# Designing an antibody Fv against receptor-type tyrosine-protein phosphatase beta

The target is a fibronectin type-III domain of human receptor-type tyrosine-protein phosphatase beta: AVKNIHISPNGATDSLTVNWTPGGGDVDSYTVSAFRHSQKVDSQTIPKHVFEHTFHRLEAGEQYQIMIASVSGSLKNQINVVGRTVPASVQGV

The starting Fv, with each chain numbered sequentially: VH: QITLKESGPTLVKPTQTLTLTCTFSGFPPGLLMIADSWIRQPPGKALEWLALISWDDHKANNPSLKSRLTVTKDTSKNQVVLTMTNMDPVDTATYYCARRDLTDNRDYWGQGTLVTVSS VL: DIQMTQSPSSLSTSVGDRVTITCRASQGIRKFLAWYQQKPGKAPKLLIYEATNLQSGVASRFSGSGSGTDFTFTISSLQPEDVATYFCQQLGKEPLTFGQGTKLEIK

The predicted pose of the binder on its target:
Amino acid sequence: AVKNIHISPNGATDSLTVNWTPGGGDVDSYTVSAFRHSQKVDSQTIPKHVFEHTFHRLEAGEQYQIMIASVSGSLKNQINVVGRTVPASVQGV
Amino acid sequence: QITLKESGPTLVKPTQTLTLTCTFSGFPPGLLMIADSWIRQPPGKALEWLALISWDDHKANNPSLKSRLTVTKDTSKNQVVLTMTNMDPVDTATYYCARRDLTDNRDYWGQGTLVTVSS
Amino acid sequence: DIQMTQSPSSLSTSVGDRVTITCRASQGIRKFLAWYQQKPGKAPKLLIYEATNLQSGVASRFSGSGSGTDFTFTISSLQPEDVATYFCQQLGKEPLTFGQGTKLEIK
């Protein structure tokens, strides 16, 4: 499994950025996914040398379950973290 | 073996409340990213989505049946329950429960149960 | 609510023919569309998820294409066991509405 996982909206209302370090062993790629309610909102295959992904088109002020899977052939090892987007500003200023 | 089983009455009278239970068997423990739905199909007609409850306790109902539907879950019994009030003969249908595993997009359906609403 | 308009409502064709069924969503749903096969007396079976992905264990003659509002389901060469009713379902926005179905028969 990946280690040192950090997730942050970085001040955004519509995106979340997750980064990690490899857990060891041979990795062909990563699969990163975001879930909310009844939907897998987004899922992306990430090259083995990339350790960061930003999910876009998220709802403001909402909680997402983020899954990061290390993939090697048919084997997978995954970890889940929770992230939250920044609430929308009602004042606009 | 993974199975879903709908249970409840097969005959109800108009105005009565229908309670259907979906019992899940054979799923691995700790299955997290799921959405469980109820769908019905009147004889010879199209599928109609009724309601869902998802892993994060989010619930949604078909707005055309709005206040008539309640969906709940009992994790200790591996069950999801649909309650539908004020039944009418037009509600006669086969009722299905279904589970979608959101991580791999596999879905699982019960065999369905025919519920007849008549006097 | 997102209305799913599925066409044709019925289709009769010959073994070996190419079959095409379409679904149109009243609003954009990106890739969040599923195709199901239902045989008489049975529950629906998922064939295609996220518009284009073939479910594990499903024959390669089945395929799906499209995104946004216009979606197509194809059987490249119809087999006798493909006689069924086919449904699309949108999963982009609740309520997760189905198309009205396409009854497929062999001449």

All structures and outcomes here are computed predictions, and none has been tested by experiment.

Candidate 1. Under heavy-chain D56P and light-chain G92L, the interface is predicted to become much weaker, so the starting Fv remains the working design. Heavy-chain Asp56, in CDR-H2, hydrogen-bonds to both the backbone and side chain of target His37, while light-chain Gly92, in CDR-L3, only grazes target Gln39. The candidate has no reliable pose. Proline cannot replace aspartate's hydrogen bonds, a plausible cause, though either mutation could contribute.

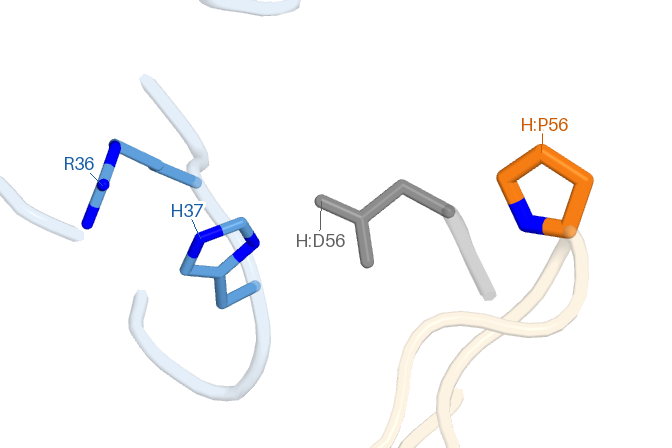
Heavy-chain D56P is overlaid on the earlier pose near target Arg36 and His37, with the old side chain gray, the new one orange and target residues blue. The close-ups each come from a single predicted structure, whose polar contacts are dashed; some don't hold up in repeat predictions, and the text doesn't count them.

Candidate 2. Once heavy-chain D56T and L102N are introduced, the Fv is modelled as a far weaker binder, with no dependable placement. Heavy-chain Leu102, in CDR-H3, normally rests against target Phe35 and Ser38. Polar asparagine probably suits that aromatic ring poorly, and threonine may not reproduce the bonds to target His37.

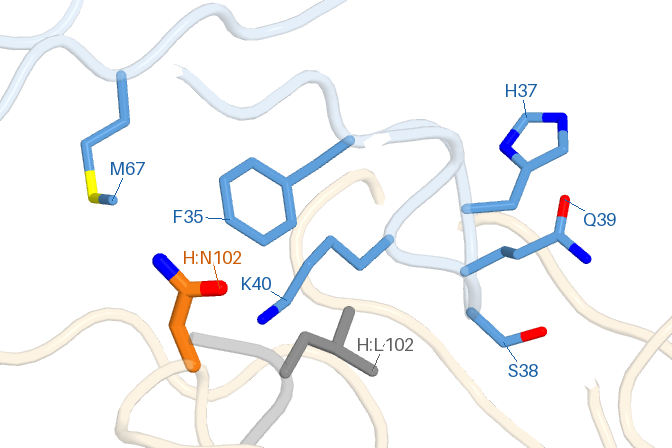
Heavy-chain L102N is overlaid on the earlier pose near target Phe35, Ser38 and Lys40.

Candidate 3. Heavy-chain T103F with light-chain F32V is expected to weaken the complex. In CDR-H3, heavy-chain Phe103 keeps threonine's contact with target Phe35 and reaches Met67, but loses the backbone hydrogen bond to target Lys40. In CDR-L1, the smaller light-chain Val32 gives up the packing against target Gln39, and light-chain Leu91 loses its backbone bond to that residue. Target Lys40 gains a hydrogen bond from heavy-chain Asn105 and a salt bridge with light-chain Glu50, apparently too little compensation.

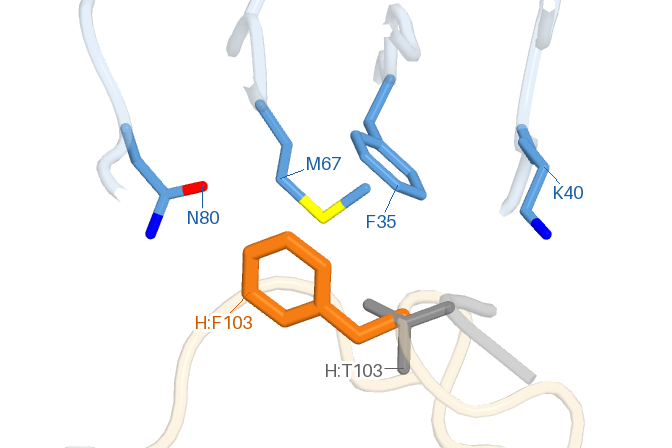
Heavy-chain T103F is shown with target Phe35, Lys40 and Met67.

Candidate 4. With heavy-chain L52R and light-chain G92R, affinity is estimated to be far below that of the working design. Heavy-chain Leu52, in CDR-H2, sits against target Ser38. No trustworthy pose emerges, but two long, charged side chains may be hard to accommodate around target Ser38 and Gln39.

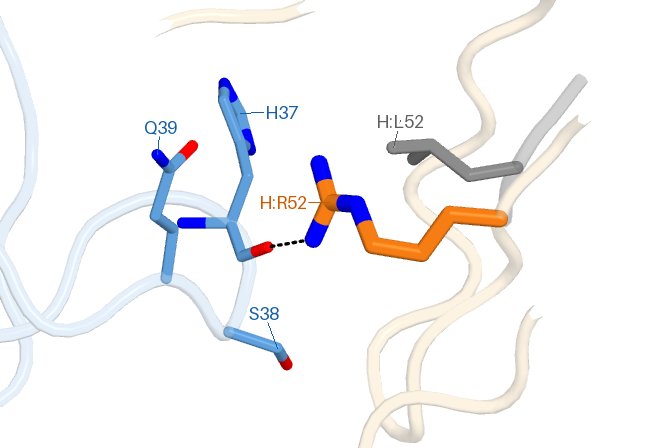
Heavy-chain L52R is shown with target His37, Ser38 and Gln39.

Candidate 5. With heavy-chain L32Q and M33F, both in CDR-H1, predicted binding goes up. Heavy-chain Leu32 only brushes target Gln65 and Asn80, whereas glutamine hydrogen-bonds to Asn80. Heavy-chain Phe33 keeps methionine's contacts with target Phe35 and Gln65 and adds Asn80. An amide partner and a broad ring seem to suit these strands, though their contributions cannot be separated. This becomes the working design.

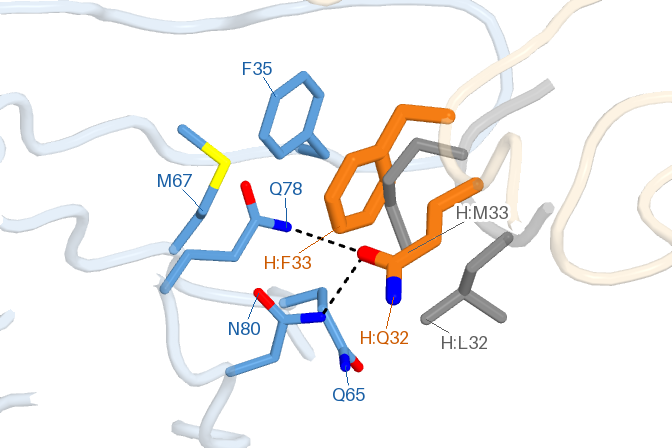
Heavy-chain L32Q and M33F are shown with target Phe35, Gln65 and Asn80.

Candidate 6. As for light-chain F32Y and G92F, the Fv ends up binding worse in the prediction. Light-chain Tyr32 retains the packing against target Gln39 and adds a hydrogen bond to the backbone of target Val41. Light-chain Phe92 gains a backbone bond to target Gln39. These contacts do not explain the decline: extra hydrogen bonds need not mean a better design.

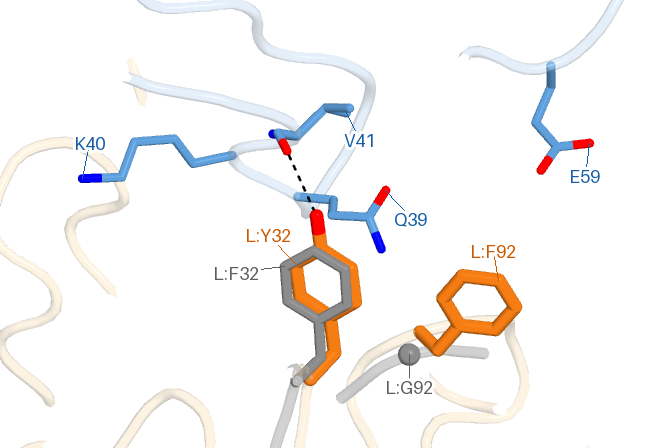
Light-chain F32Y and G92F are shown with target Gln39, Lys40 and Val41.

Candidate 7. Under heavy-chain H58Y and light-chain G92F, the modelled interface becomes weaker. In CDR-H2, heavy-chain Tyr58 lies against target His37 just as histidine does, and light-chain Phe92 merely skims target Gln39, so the contacts offer no explanation. G92F is shared with the previous candidate, which makes it a suspect, but it is not tested alone.

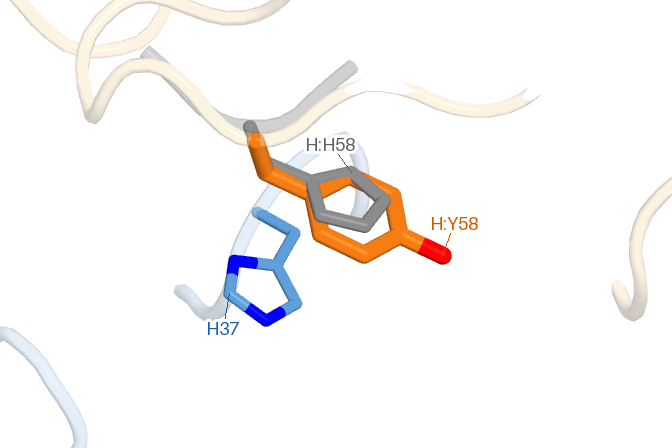
Heavy-chain H58Y is shown with target His37.

Candidate 8. Once heavy-chain W55S and light-chain G92N are introduced, the Fv is predicted to become a much weaker binder. Heavy-chain Trp55, in CDR-H2, covers target Phe35 and Gln65 and hydrogen-bonds to the His37 backbone; serine holds no lasting contact. The loss spreads: heavy-chain Ala35 leaves target Ser38, heavy-chain Ser54 leaves target His37, and heavy-chain Asp56 loses a bond to that histidine. Light-chain Asn92 stays marginal, while light-chain Glu50 gains a salt bridge with target Lys40. The large indole probably helps seat its neighbours.

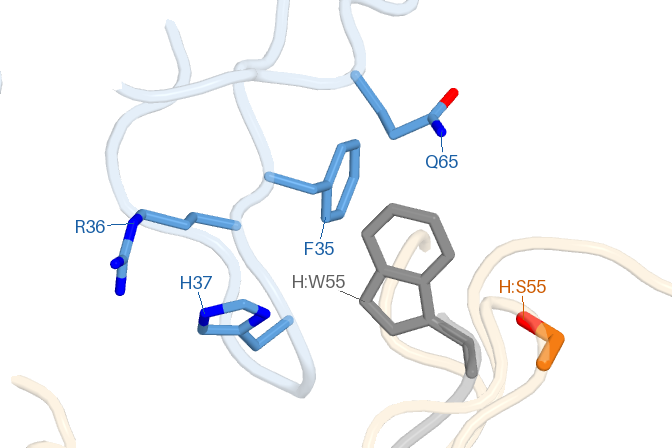
Heavy-chain W55S is shown with target Phe35, His37 and Gln65.

Candidate 9. Heavy-chain F33M with light-chain R30T is expected to weaken the complex greatly. In CDR-L1, replacing light-chain Arg30 removes a like charge near target Arg57, but also the packing against it. The restored heavy-chain Met33 touches target Phe35 and Gln65 but misses Asn80. The pose shifts, and although light-chain Phe32 reaches target Val41, heavy-chain Gln32, Ser54 and Trp55 lose contacts with target Asn80, His37 and Phe35, respectively. Either mutation could drive the shift.

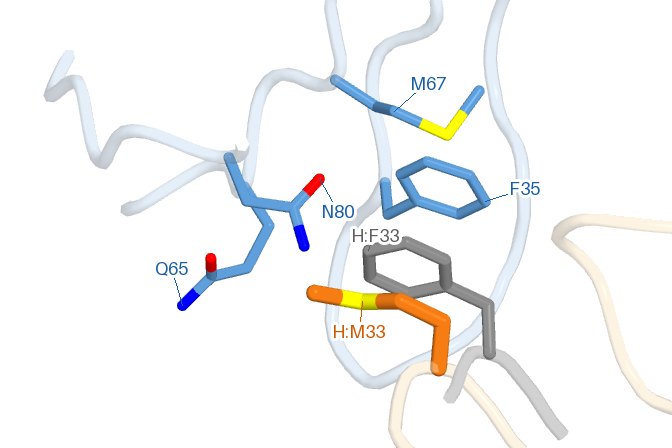
Heavy-chain F33M is shown with target Phe35, Gln65 and Asn80.

Candidate 10. For heavy-chain D56N and L102E, estimated affinity is much lower than the working design's, and no pose is convincing. In the working design, heavy-chain Leu102 contacts target Phe35 and Ser38 and makes a backbone bond to Lys40. Glutamate would put a charge beside the aromatic ring, while asparagine removes the charge facing target His37. Both could be costly.

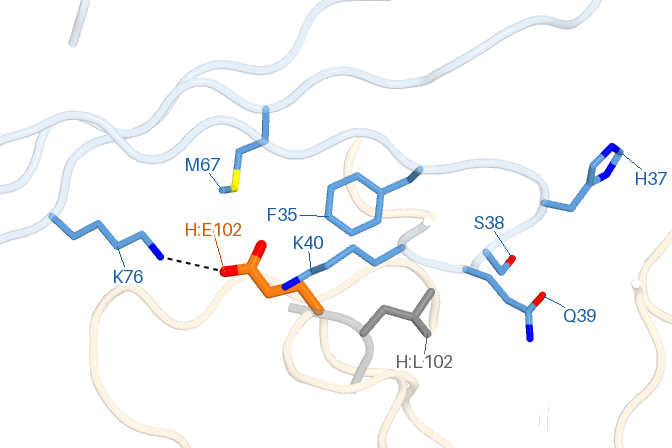
Heavy-chain L102E is shown with target Phe35, Ser38 and Lys40.

Candidate 11. With heavy-chain W55Q and D56L, computed binding drops sharply. The original residues both hydrogen-bond to the backbone of target His37. The new placement is uncertain, but glutamine lacks the broad ring and leucine's side chain cannot hydrogen-bond, so the hold on this target loop is probably lost.

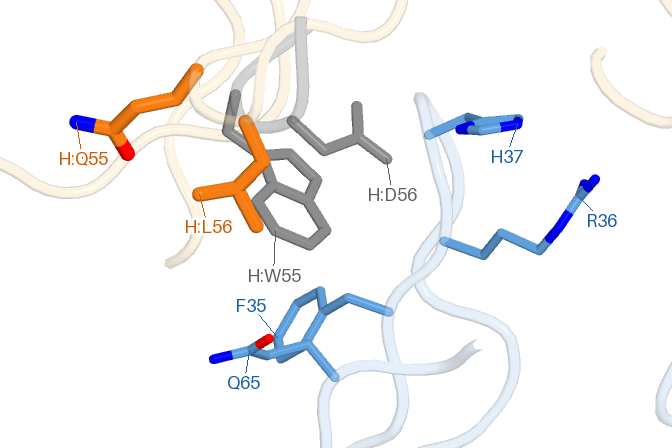
Heavy-chain W55Q and D56L are overlaid on the earlier pose near target Phe35, His37 and Gln65.

Candidate 12. As for heavy-chain F33I and W55Y, the Fv is predicted to bind far worse, with no settled pose. Both original rings lie against target Phe35 and Gln65. Isoleucine is still hydrophobic and tyrosine still aromatic, which suggests that exact shape matters at one or both positions.

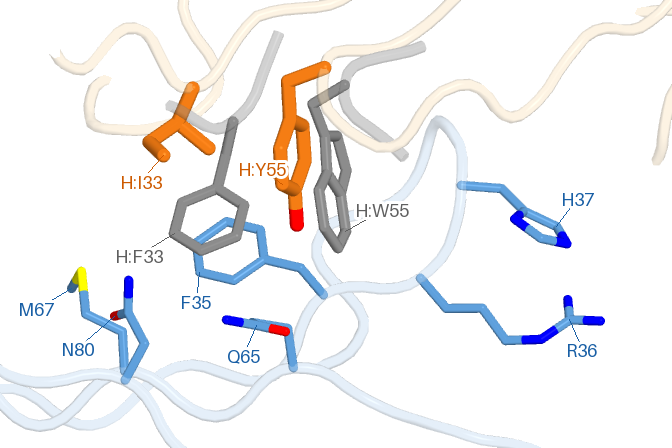
Heavy-chain F33I and W55Y are overlaid on the earlier pose near target Phe35, His37 and Gln65.

Candidate 13. Under heavy-chain W55T and light-chain R30D, the interface is expected to become much weaker. Aspartate could in principle attract target Arg57, but there is no reliable pose to show it. Threonine is probably too small to replace tryptophan over target Phe35 and Gln65, and losing the arginine's packing may also hurt.

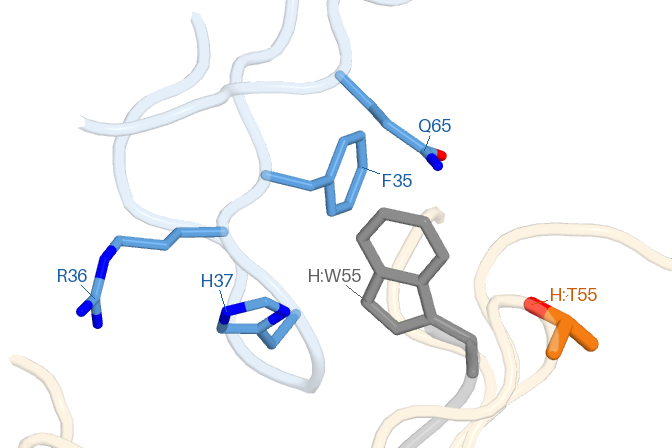
Heavy-chain W55T is shown with target Phe35, His37 and Gln65.

Candidate 14. Once heavy-chain L102V and light-chain G92Q are introduced, the Fv is modelled as a weaker binder. Heavy-chain Val102 still touches target Phe35 and Ser38 and adds packing against Gln39 and Lys40, but loses the backbone bond to Lys40. Light-chain Gln92, like glycine, hardly reaches target Gln39. The lost bond may outweigh the added packing.

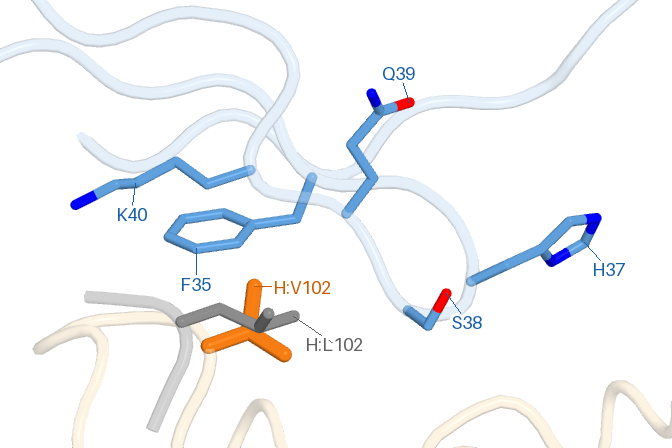
Heavy-chain L102V is shown with target Phe35, Ser38, Gln39 and Lys40.

Candidate 15. Heavy-chain A35V with T103V is expected to strengthen the complex. In CDR-H1, heavy-chain Val35 keeps alanine's contact with target Ser38, perhaps filling the space better. The working design's heavy-chain Thr103 offers only a backbone bond to target Lys40. Valine, similar in shape but nonpolar, keeps that bond and also meets target Phe35 and Met67. Either mutation may supply the gain, and both are kept.

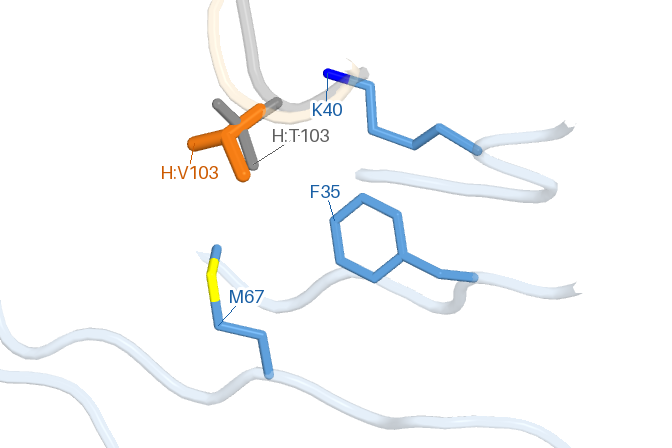
Heavy-chain T103V is shown with target Phe35, Lys40 and Met67.

The best design overall is candidate 15, with heavy-chain L32Q, M33F, A35V and T103V and a confidently predicted interface: VH: QITLKESGPTLVKPTQTLTLTCTFSGFPPGLQFIVDSWIRQPPGKALEWLALISWDDHKANNPSLKSRLTVTKDTSKNQVVLTMTNMDPVDTATYYCARRDLVDNRDYWGQGTLVTVSS VL: DIQMTQSPSSLSTSVGDRVTITCRASQGIRKFLAWYQQKPGKAPKLLIYEATNLQSGVASRFSGSGSGTDFTFTISSLQPEDVATYFCQQLGKEPLTFGQGTKLEIK

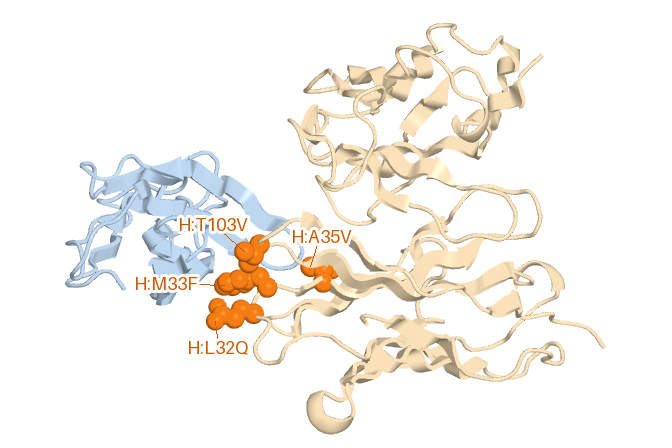
The final complex is shown with the target pale blue, the binder pale orange and the side chains that differ from the start as orange spheres.

The predictions favor a binder that surrounds target Phe35 with aromatic heavy-chain Phe33 and Trp55 and aliphatic heavy-chain Leu102 and Val103, the last two also making backbone bonds to target Lys40. On the adjoining loop, they favor heavy-chain Trp55 and Asp56 hydrogen-bonding to target His37, flanked by heavy-chain Ser54 and His58, with nonpolar heavy-chain Val35 and Leu52 against target Ser38. Heavy-chain Gln32 supplies a polar partner for target Gln78 and Asn80, while the light-chain Phe32 ring and the backbones of light-chain Leu91 and Gly92 hold target Gln39.

The predictions argue against replacing heavy-chain Trp55 or Asp56, putting polar or charged side chains at heavy-chain positions 52 and 102, enlarging light-chain Gly92, or removing light-chain Arg30 merely because it faces a like charge. Because every mutation comes paired with another, these preferences for individual positions remain inferences.